Engineer: A phenylalanine near the target's N-terminus sits at this site. The target is a thioredoxin family protein from Micrococcales: MEPIKITKENFSAQVPTEGIAILDFWAPWCMPCNQFAPVFEAAASRHSDVVFGKVNTDEQQELAAAFKIRSIPSVIVFRDGIVMYEKAGILNGRTLDTLLESIRTTNMDAVKADINAALAKDA

The starting minibinder is: QSSEITVIIFAFRNPKDGKTFYLVRVIRRTDEGEREYLFLFPDGIENLPEPLKKMIREALENQ

A model of the two together, with the target as the first chain:
């Protein structure tokens, strides 16, 4: 499986509202991003249930700004439309696998219930 | 002791079909600190928690 090129135009079609998606924010001039690319691609082949997307921040400045990307590389992981991981820096393949498995086994009903309870208290 | 919720919405319109993608940032501040939630809404907001759906609809109506 190869990662998908993500743009502001195809985001809604390619990034699911159910399931797991991981985004790699990068640019061609970014040497650590280029070193991360083969690690990200190898992980995509190991996790066929996960959508792997790459966002070229030179081409997608509005999208990067909306995600508050301040440095690259940055990795963001979503499950069921909720951001579960958001950090600058790269991950090695083992850490990527562990992160995705942790998110895959998270009880999302509990996560959603906690958010609803927090917002209901404040509403 | 009080708390505040701030909702920040980024909207991106697909020029080919007119559909709007939403990225919604919810910031909850309490006396103990600040907590932030980030949601993706490619189409439809029906799967969101009801308090959040209400806030998003109100924000969009005021644009």
């Amino acid at each position: 499986m190869e990662p998908i090129k993500i743009t502001k135009e195809n985001f809604s079609a390619q990034v699911p509202t159910e399931g797991i998606a991981i985004l790699d924010f990068w640019a061609p001039w970014c040497m650590p991003c280029n070193q991360f690319a083969p690690v990200f691609e190898a992980a995509a082949s190991r996790h066929s249930d996960v959508v792997f997307g790459k966002v070229n921040t030179d081409e997608q400045q509005e999208l990067a700004a909306a995600f508050k990307i301040r440095s690259i590389p940055s990795v963001i992981v979503f499950r069921d439309g909720i951001v579960m991981y958001e950090k600058a820096g790269i991950l090695n393949g083992r850490t990527l696998d562990t992160l995705l498995e942790s998110i895959r086994t998270t009880n999302m009903d509990a996560v959603k219930a906690d958010i609803n309870a927090a917002l209901a208290k404040d509403a | 002791q009080s708390s505040e919720i701030t909702v920040i919405i980024f909207a991106f319109r697909n020029p080919k079909d007119g559909k709007t993608f939403y990225l919604v940032r919810v910031i909850r501040r309490t006396d103990e600190g600040e907590r932030e939630y980030l949601f993706l809404f490619p189409d439809g907001i029906e799967n969101l928690p009801e308090p959040l759906k209400k806030m998003i609809r109100e924000a969009l109506e005021n644009q």

Analyst: The binder's third strand pairs with the backbone of target G81 and V83, while its sheet covers that phenylalanine, target F11. Every structure and binding effect discussed here is computed, not measured.

Engineer: What do the binder substitutions F21A/P42N do to complex formation?

Analyst: It is predicted to be strongly favoured, making this variant the current lead. The smaller A21 still meets target F11 and adds S12, while N42 settles against target T17, which proline only grazed. Binder L23 also reaches target F78. Less bulk may let the sheet sit closer, though neither substitution is isolated.

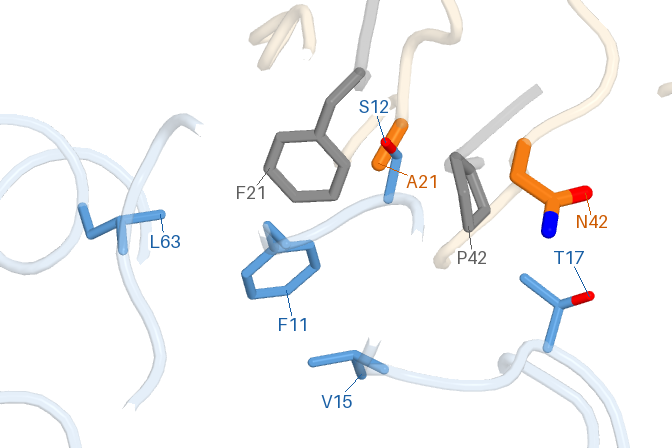
F21A/P42N near target F11, S12 and T17, with old side chains gray, new ones orange and target residues blue. Each close-up shows one of several predicted models, with close polar atoms joined by dashes; the text follows the consensus of the predictions, so the two can differ.

Engineer: Does binding go down with T20V/R25Q?

Analyst: Yes, it is predicted to fall. Position 20 only skims target S12 either way. Binder R25 lies along target K68 and, despite their like charges, reaches target E86 for a salt bridge. Glutamine gives up that bridge and most of the contact, a plausible cause.

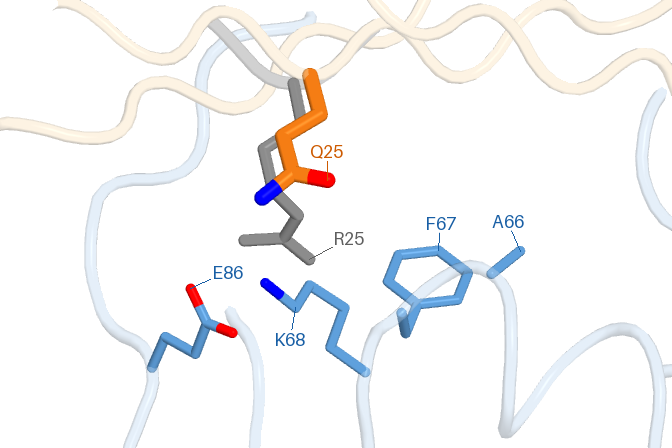
R25Q beside target K68 and E86.

Engineer: What follows for target engagement from F10L/L23F?

Analyst: Probably much weaker engagement, with no reliable pose predicted. In the current lead, both positions touch target A66, and L23 also nestles against target F67 and F78. A rigid ring might crowd that hydrophobic patch, but there are no new contacts to check.

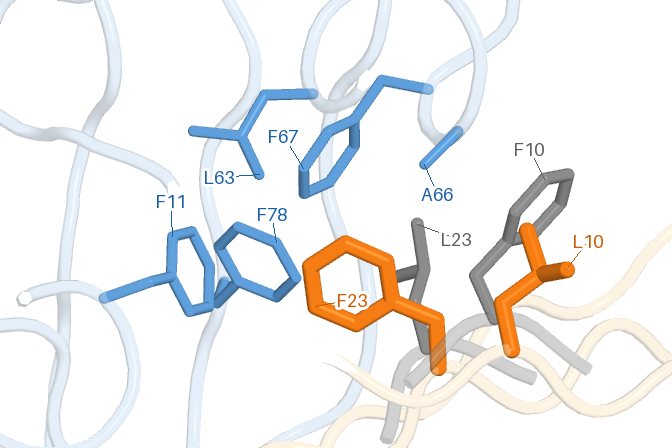
L23F and F10L near target A66, F67 and F78.

Engineer: How would you describe the impact of F12Y/F39L/L40Y/P51A?

Analyst: Strongly negative, by prediction, and no dependable complex emerges. The substitutions disturb several nonpolar contacts together: F12 with target L63, F39 with target I82 and I115, L40 with target F11 and F78, and P51 with target L119. The blame cannot be divided.

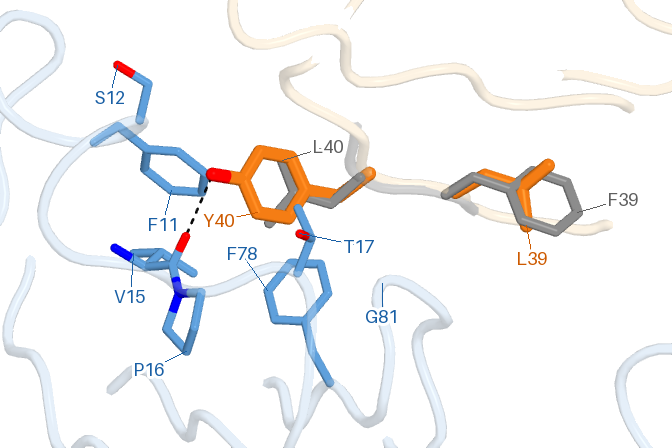
L40Y and F39L with target F11, T17, F78 and G81.

Engineer: How does complex formation respond to A21F/R28H?

Analyst: It is predicted to be disfavoured. H28 trades a salt bridge with target D122 for a hydrogen bond and contact with target L119. The restored F21 still meets target F11 and S12, but binder L23 loses target F78 and binder L40 loses target F11. The ring may prop its neighbours away.

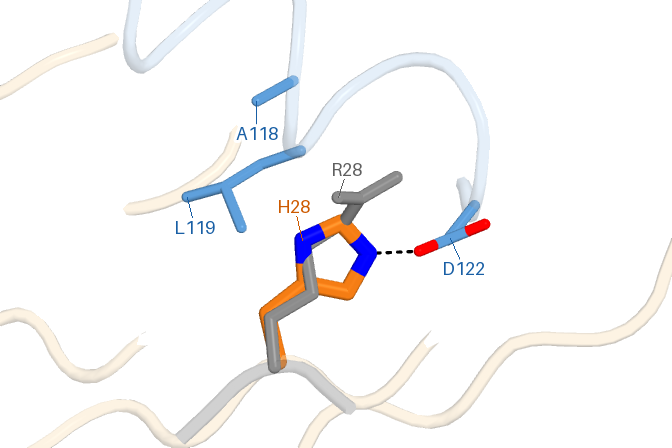
R28H near target A118, L119 and D122.

Engineer: Is binding lower after F10Y/F12L/A21G?

Analyst: Yes, it is expected to drop sharply. Y10 keeps target A66. Where F12 spanned target K8, E62, L63 and A66, leucine reaches only F11 and L63, and G21 loses target F11. Both smaller residues probably leave this surface underfilled.

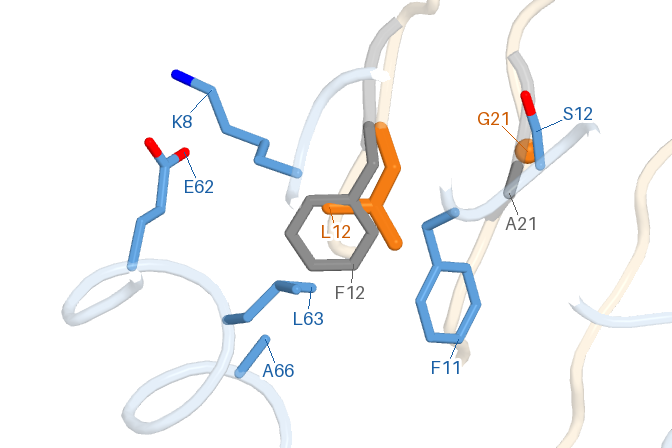
F12L and A21G among target K8, F11, E62 and L63.

Engineer: What would S3N/R25D mean for engagement?

Analyst: Weaker engagement is predicted. N3 preserves the hydrogen bond to target D122. D25 turns the like-charge encounter with target K68 into a salt bridge, but forfeits the one to target E86. As with glutamine, this suggests arginine's reach outweighs its repulsion.

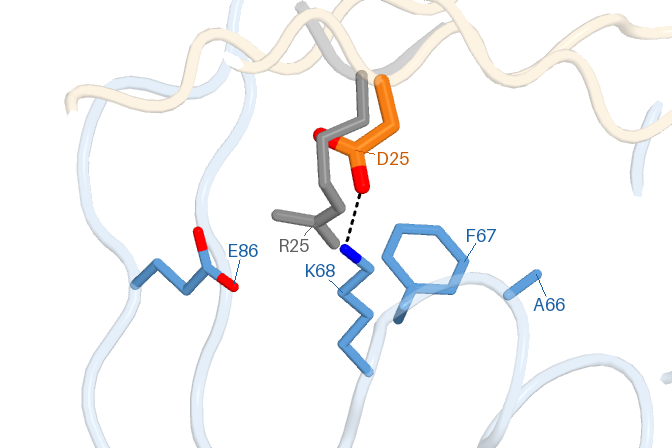
R25D with target K68 and E86.

Engineer: What impact does Y37F/L40K/I45P have on binding?

Analyst: A positive one is predicted, and this becomes the current lead. K40 keeps the backbone pairing with target G81, lies across target F11 and F78, and adds a hydrogen bond to the backbone of target V15. Lysine's greasy stem and polar tip seem suited here. F37 adds target A118 to I115 and L119, while position 45 makes no lasting contact. Binder R35 also gains a salt bridge with target D114, so credit is uncertain.

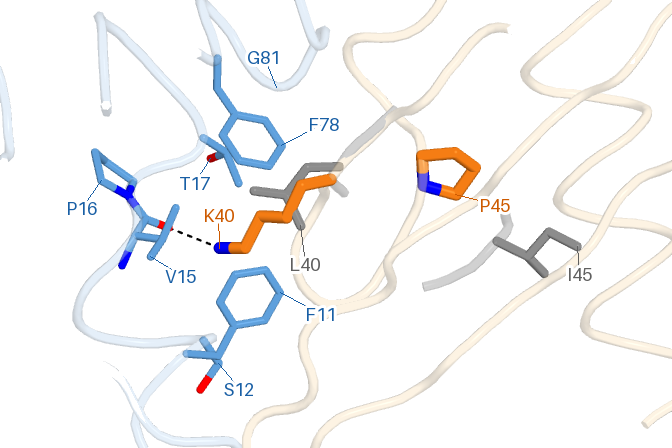
L40K and I45P, with target F11, V15, F78 and G81.

Engineer: What happens to complex formation with P15K/P51T?

Analyst: It is predicted to be disfavoured. T51 gains hydrogen bonds to target N116, yet K15 loses proline's contact with target E9, and binder N14 lets go too. Loosening that loop may cost more than the new bonds repay.

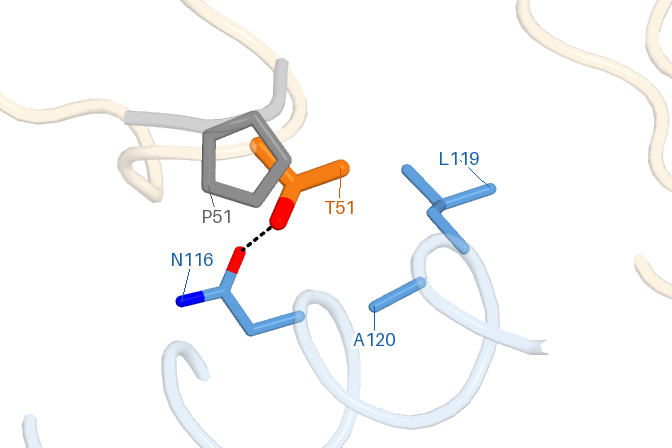
P51T near target N116, L119 and A120.

Engineer: Does D17T/K19E/T30S reduce binding?

Analyst: No, predicted binding stays about level, and the current lead stands. Positions 17 and 30 have no lasting target contact. E19 sits more closely against target S12, while binder R28 loses a hydrogen bond to the backbone of target L119.

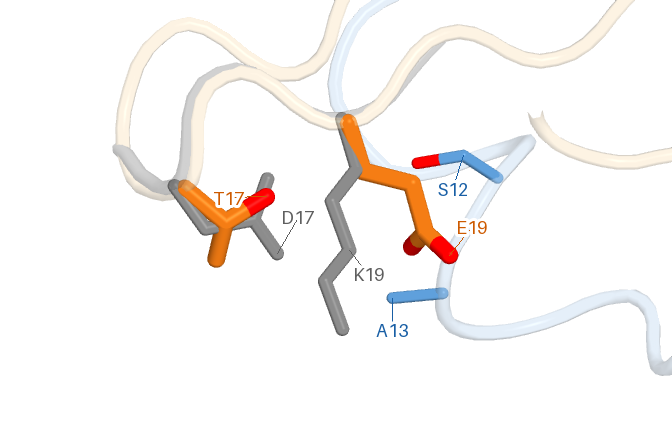
K19E and D17T with target S12 and A13.

Engineer: And the consequence of N14D/K19E/P51A/L52A for engagement?

Analyst: Stronger engagement is expected, so this is now the current lead. Unlike proline, alanine has a backbone NH, and A51 gains a backbone hydrogen bond to target N116, plus contact with L119. A52 eases off target L119, D14 eases off target E9, and position 19 only brushes target S12. Binder P49 shifts onto target I82 and I115. The start of the binder's helix may seat better, though no substitution is isolated.

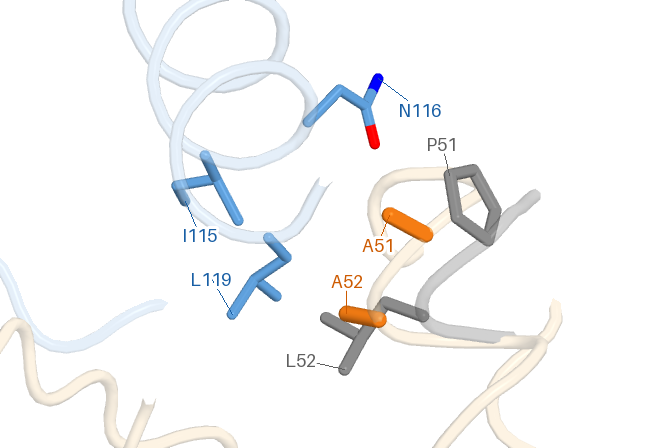
P51A and L52A near target I115, N116 and L119.

Engineer: How would you rate the effect of L23A/R28S/L38F/F39L?

Analyst: Strongly negative in the prediction, with no trustworthy pose. L23, L38 and F39 cover target F67, F78, I82 and V83 between them, and R28 bonds to target A118, L119 and D122. Reshaping the hydrophobic centre while shortening that arginine probably removes too much support.

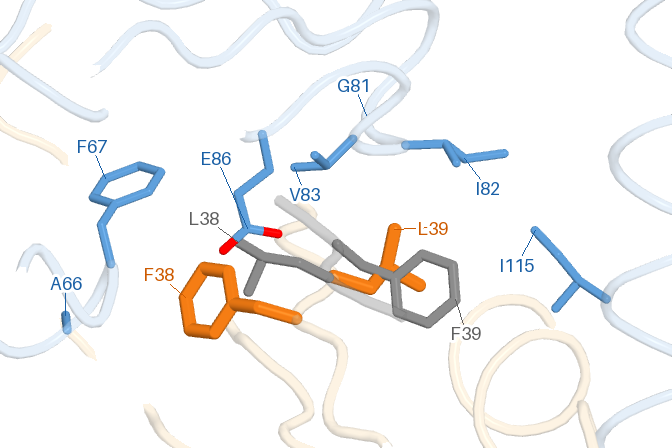
L38F and F39L, laid onto the earlier design's pose, near target F67, I82 and V83.

Engineer: What does F12W/T30Y do to complex formation?

Analyst: It is predicted to be heavily disfavoured, and the variant finds no convincing placement. Position 30 had no lasting contact, so suspicion falls on tryptophan, which may be too large for the space among target K8, F11, E62 and L63.

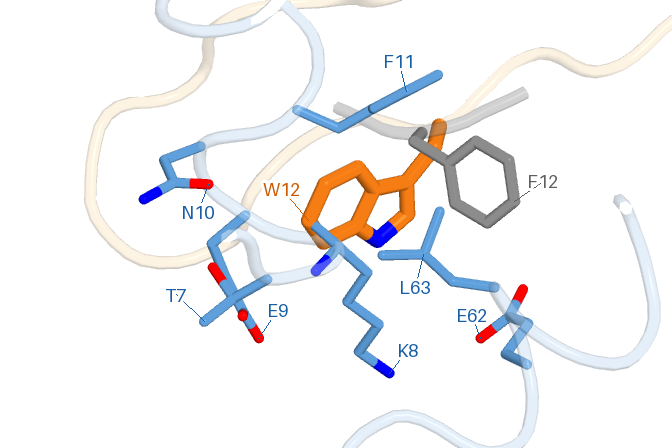
F12W, laid onto the earlier design's pose, among target K8, F11, E62 and L63.

Engineer: Does binding fall with S2K/F10D/M55L?

Analyst: No, it is modelled as roughly level, and the current lead stays. Position 2 remains off the target, D10 still touches target A66, and L55 keeps target L119. Binder E36 loses its salt bridge with target K68. Position 10 apparently needs no ring, which points toward L23F in the earlier F10L/L23F loss.

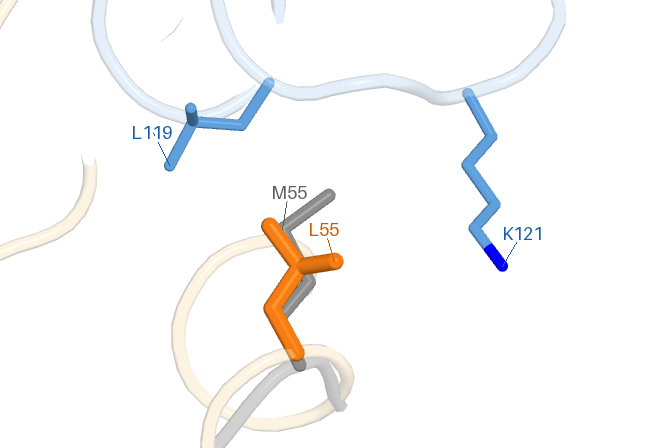
M55L near target L119 and K121.

Engineer: What do you expect for engagement from D17T/M55L?

Analyst: Stronger engagement is predicted, and the variant becomes the current lead. The contacts do not explain it: position 17 stays off the target, leucine meets target L119 as methionine did, and binder R28 loses its salt bridge with target D122.

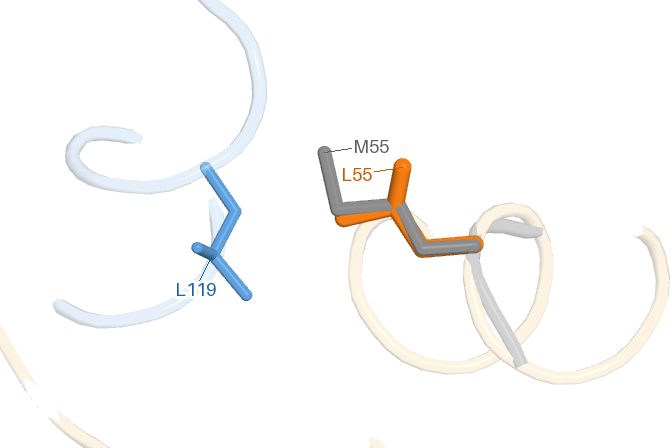
M55L beside target L119.

Engineer: How would you describe the impact of P15N/A21M?

Analyst: Negative, according to the prediction. N15 loses target E9, as lysine did. M21 retains target F11 and S12, and binder E19 and N42 gain hydrogen bonds to that serine, but binder F12 loses target F11 and binder K40 loses target T17. Either the missing proline or the added bulk could be responsible.

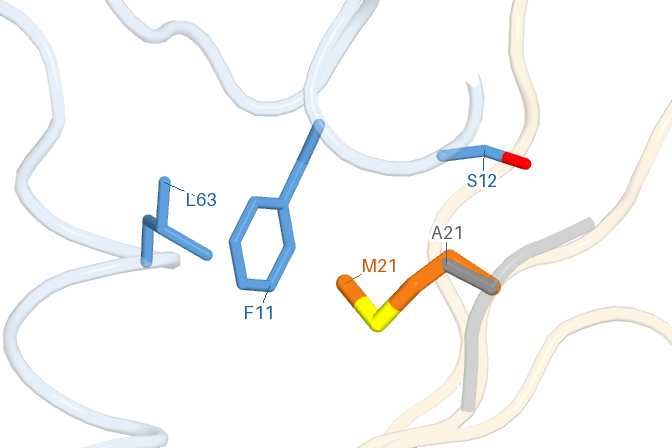
A21M near target F11, S12 and L63.

Engineer: Which design comes out best overall?

Analyst: The one carrying N14D/D17T/K19E/A21 in its first hairpin region, the alanine coming from F21A, along with Y37F/L40K/P42N/I45P/P51A/L52A/M55L. It has a confidently modelled interface and is predicted to bind far better than the start: QSSEITVIIFAFRDPKTGETAYLVRVIRRTDEGEREFLFKFNDGPENLPEAAKKLIREALENQ

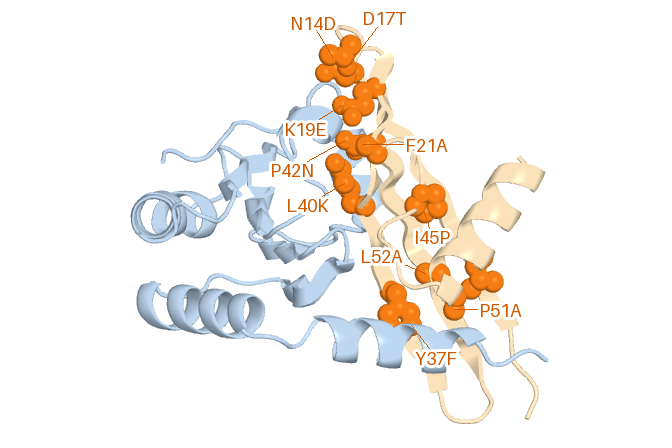
The whole final complex, with the target pale blue, the binder pale orange and side chains that differ from the start as orange spheres.

Engineer: So what does this target want from a binder?

Analyst: The predictions favour a strand paired with target G81 and V83, supported by hydrophobic binder L23, L38 and F39. Around target F11, they favour phenylalanine at binder position 12, alanine at 21, and a long side chain with a polar tip at 40. Along the target helix bearing N116 and L119, they favour nonpolar residues at binder positions 37 and 55 and small ones at 51 and 52. At the edges, they favour binder P15 by target E9 and binder R25 reaching target E86.

They disfavour variants that resize binder positions 12 or 23, put leucine at 39, place bulk or glycine at 21, or replace P15 or R25. Since the substitutions come in groups, each single-position preference remains an inference.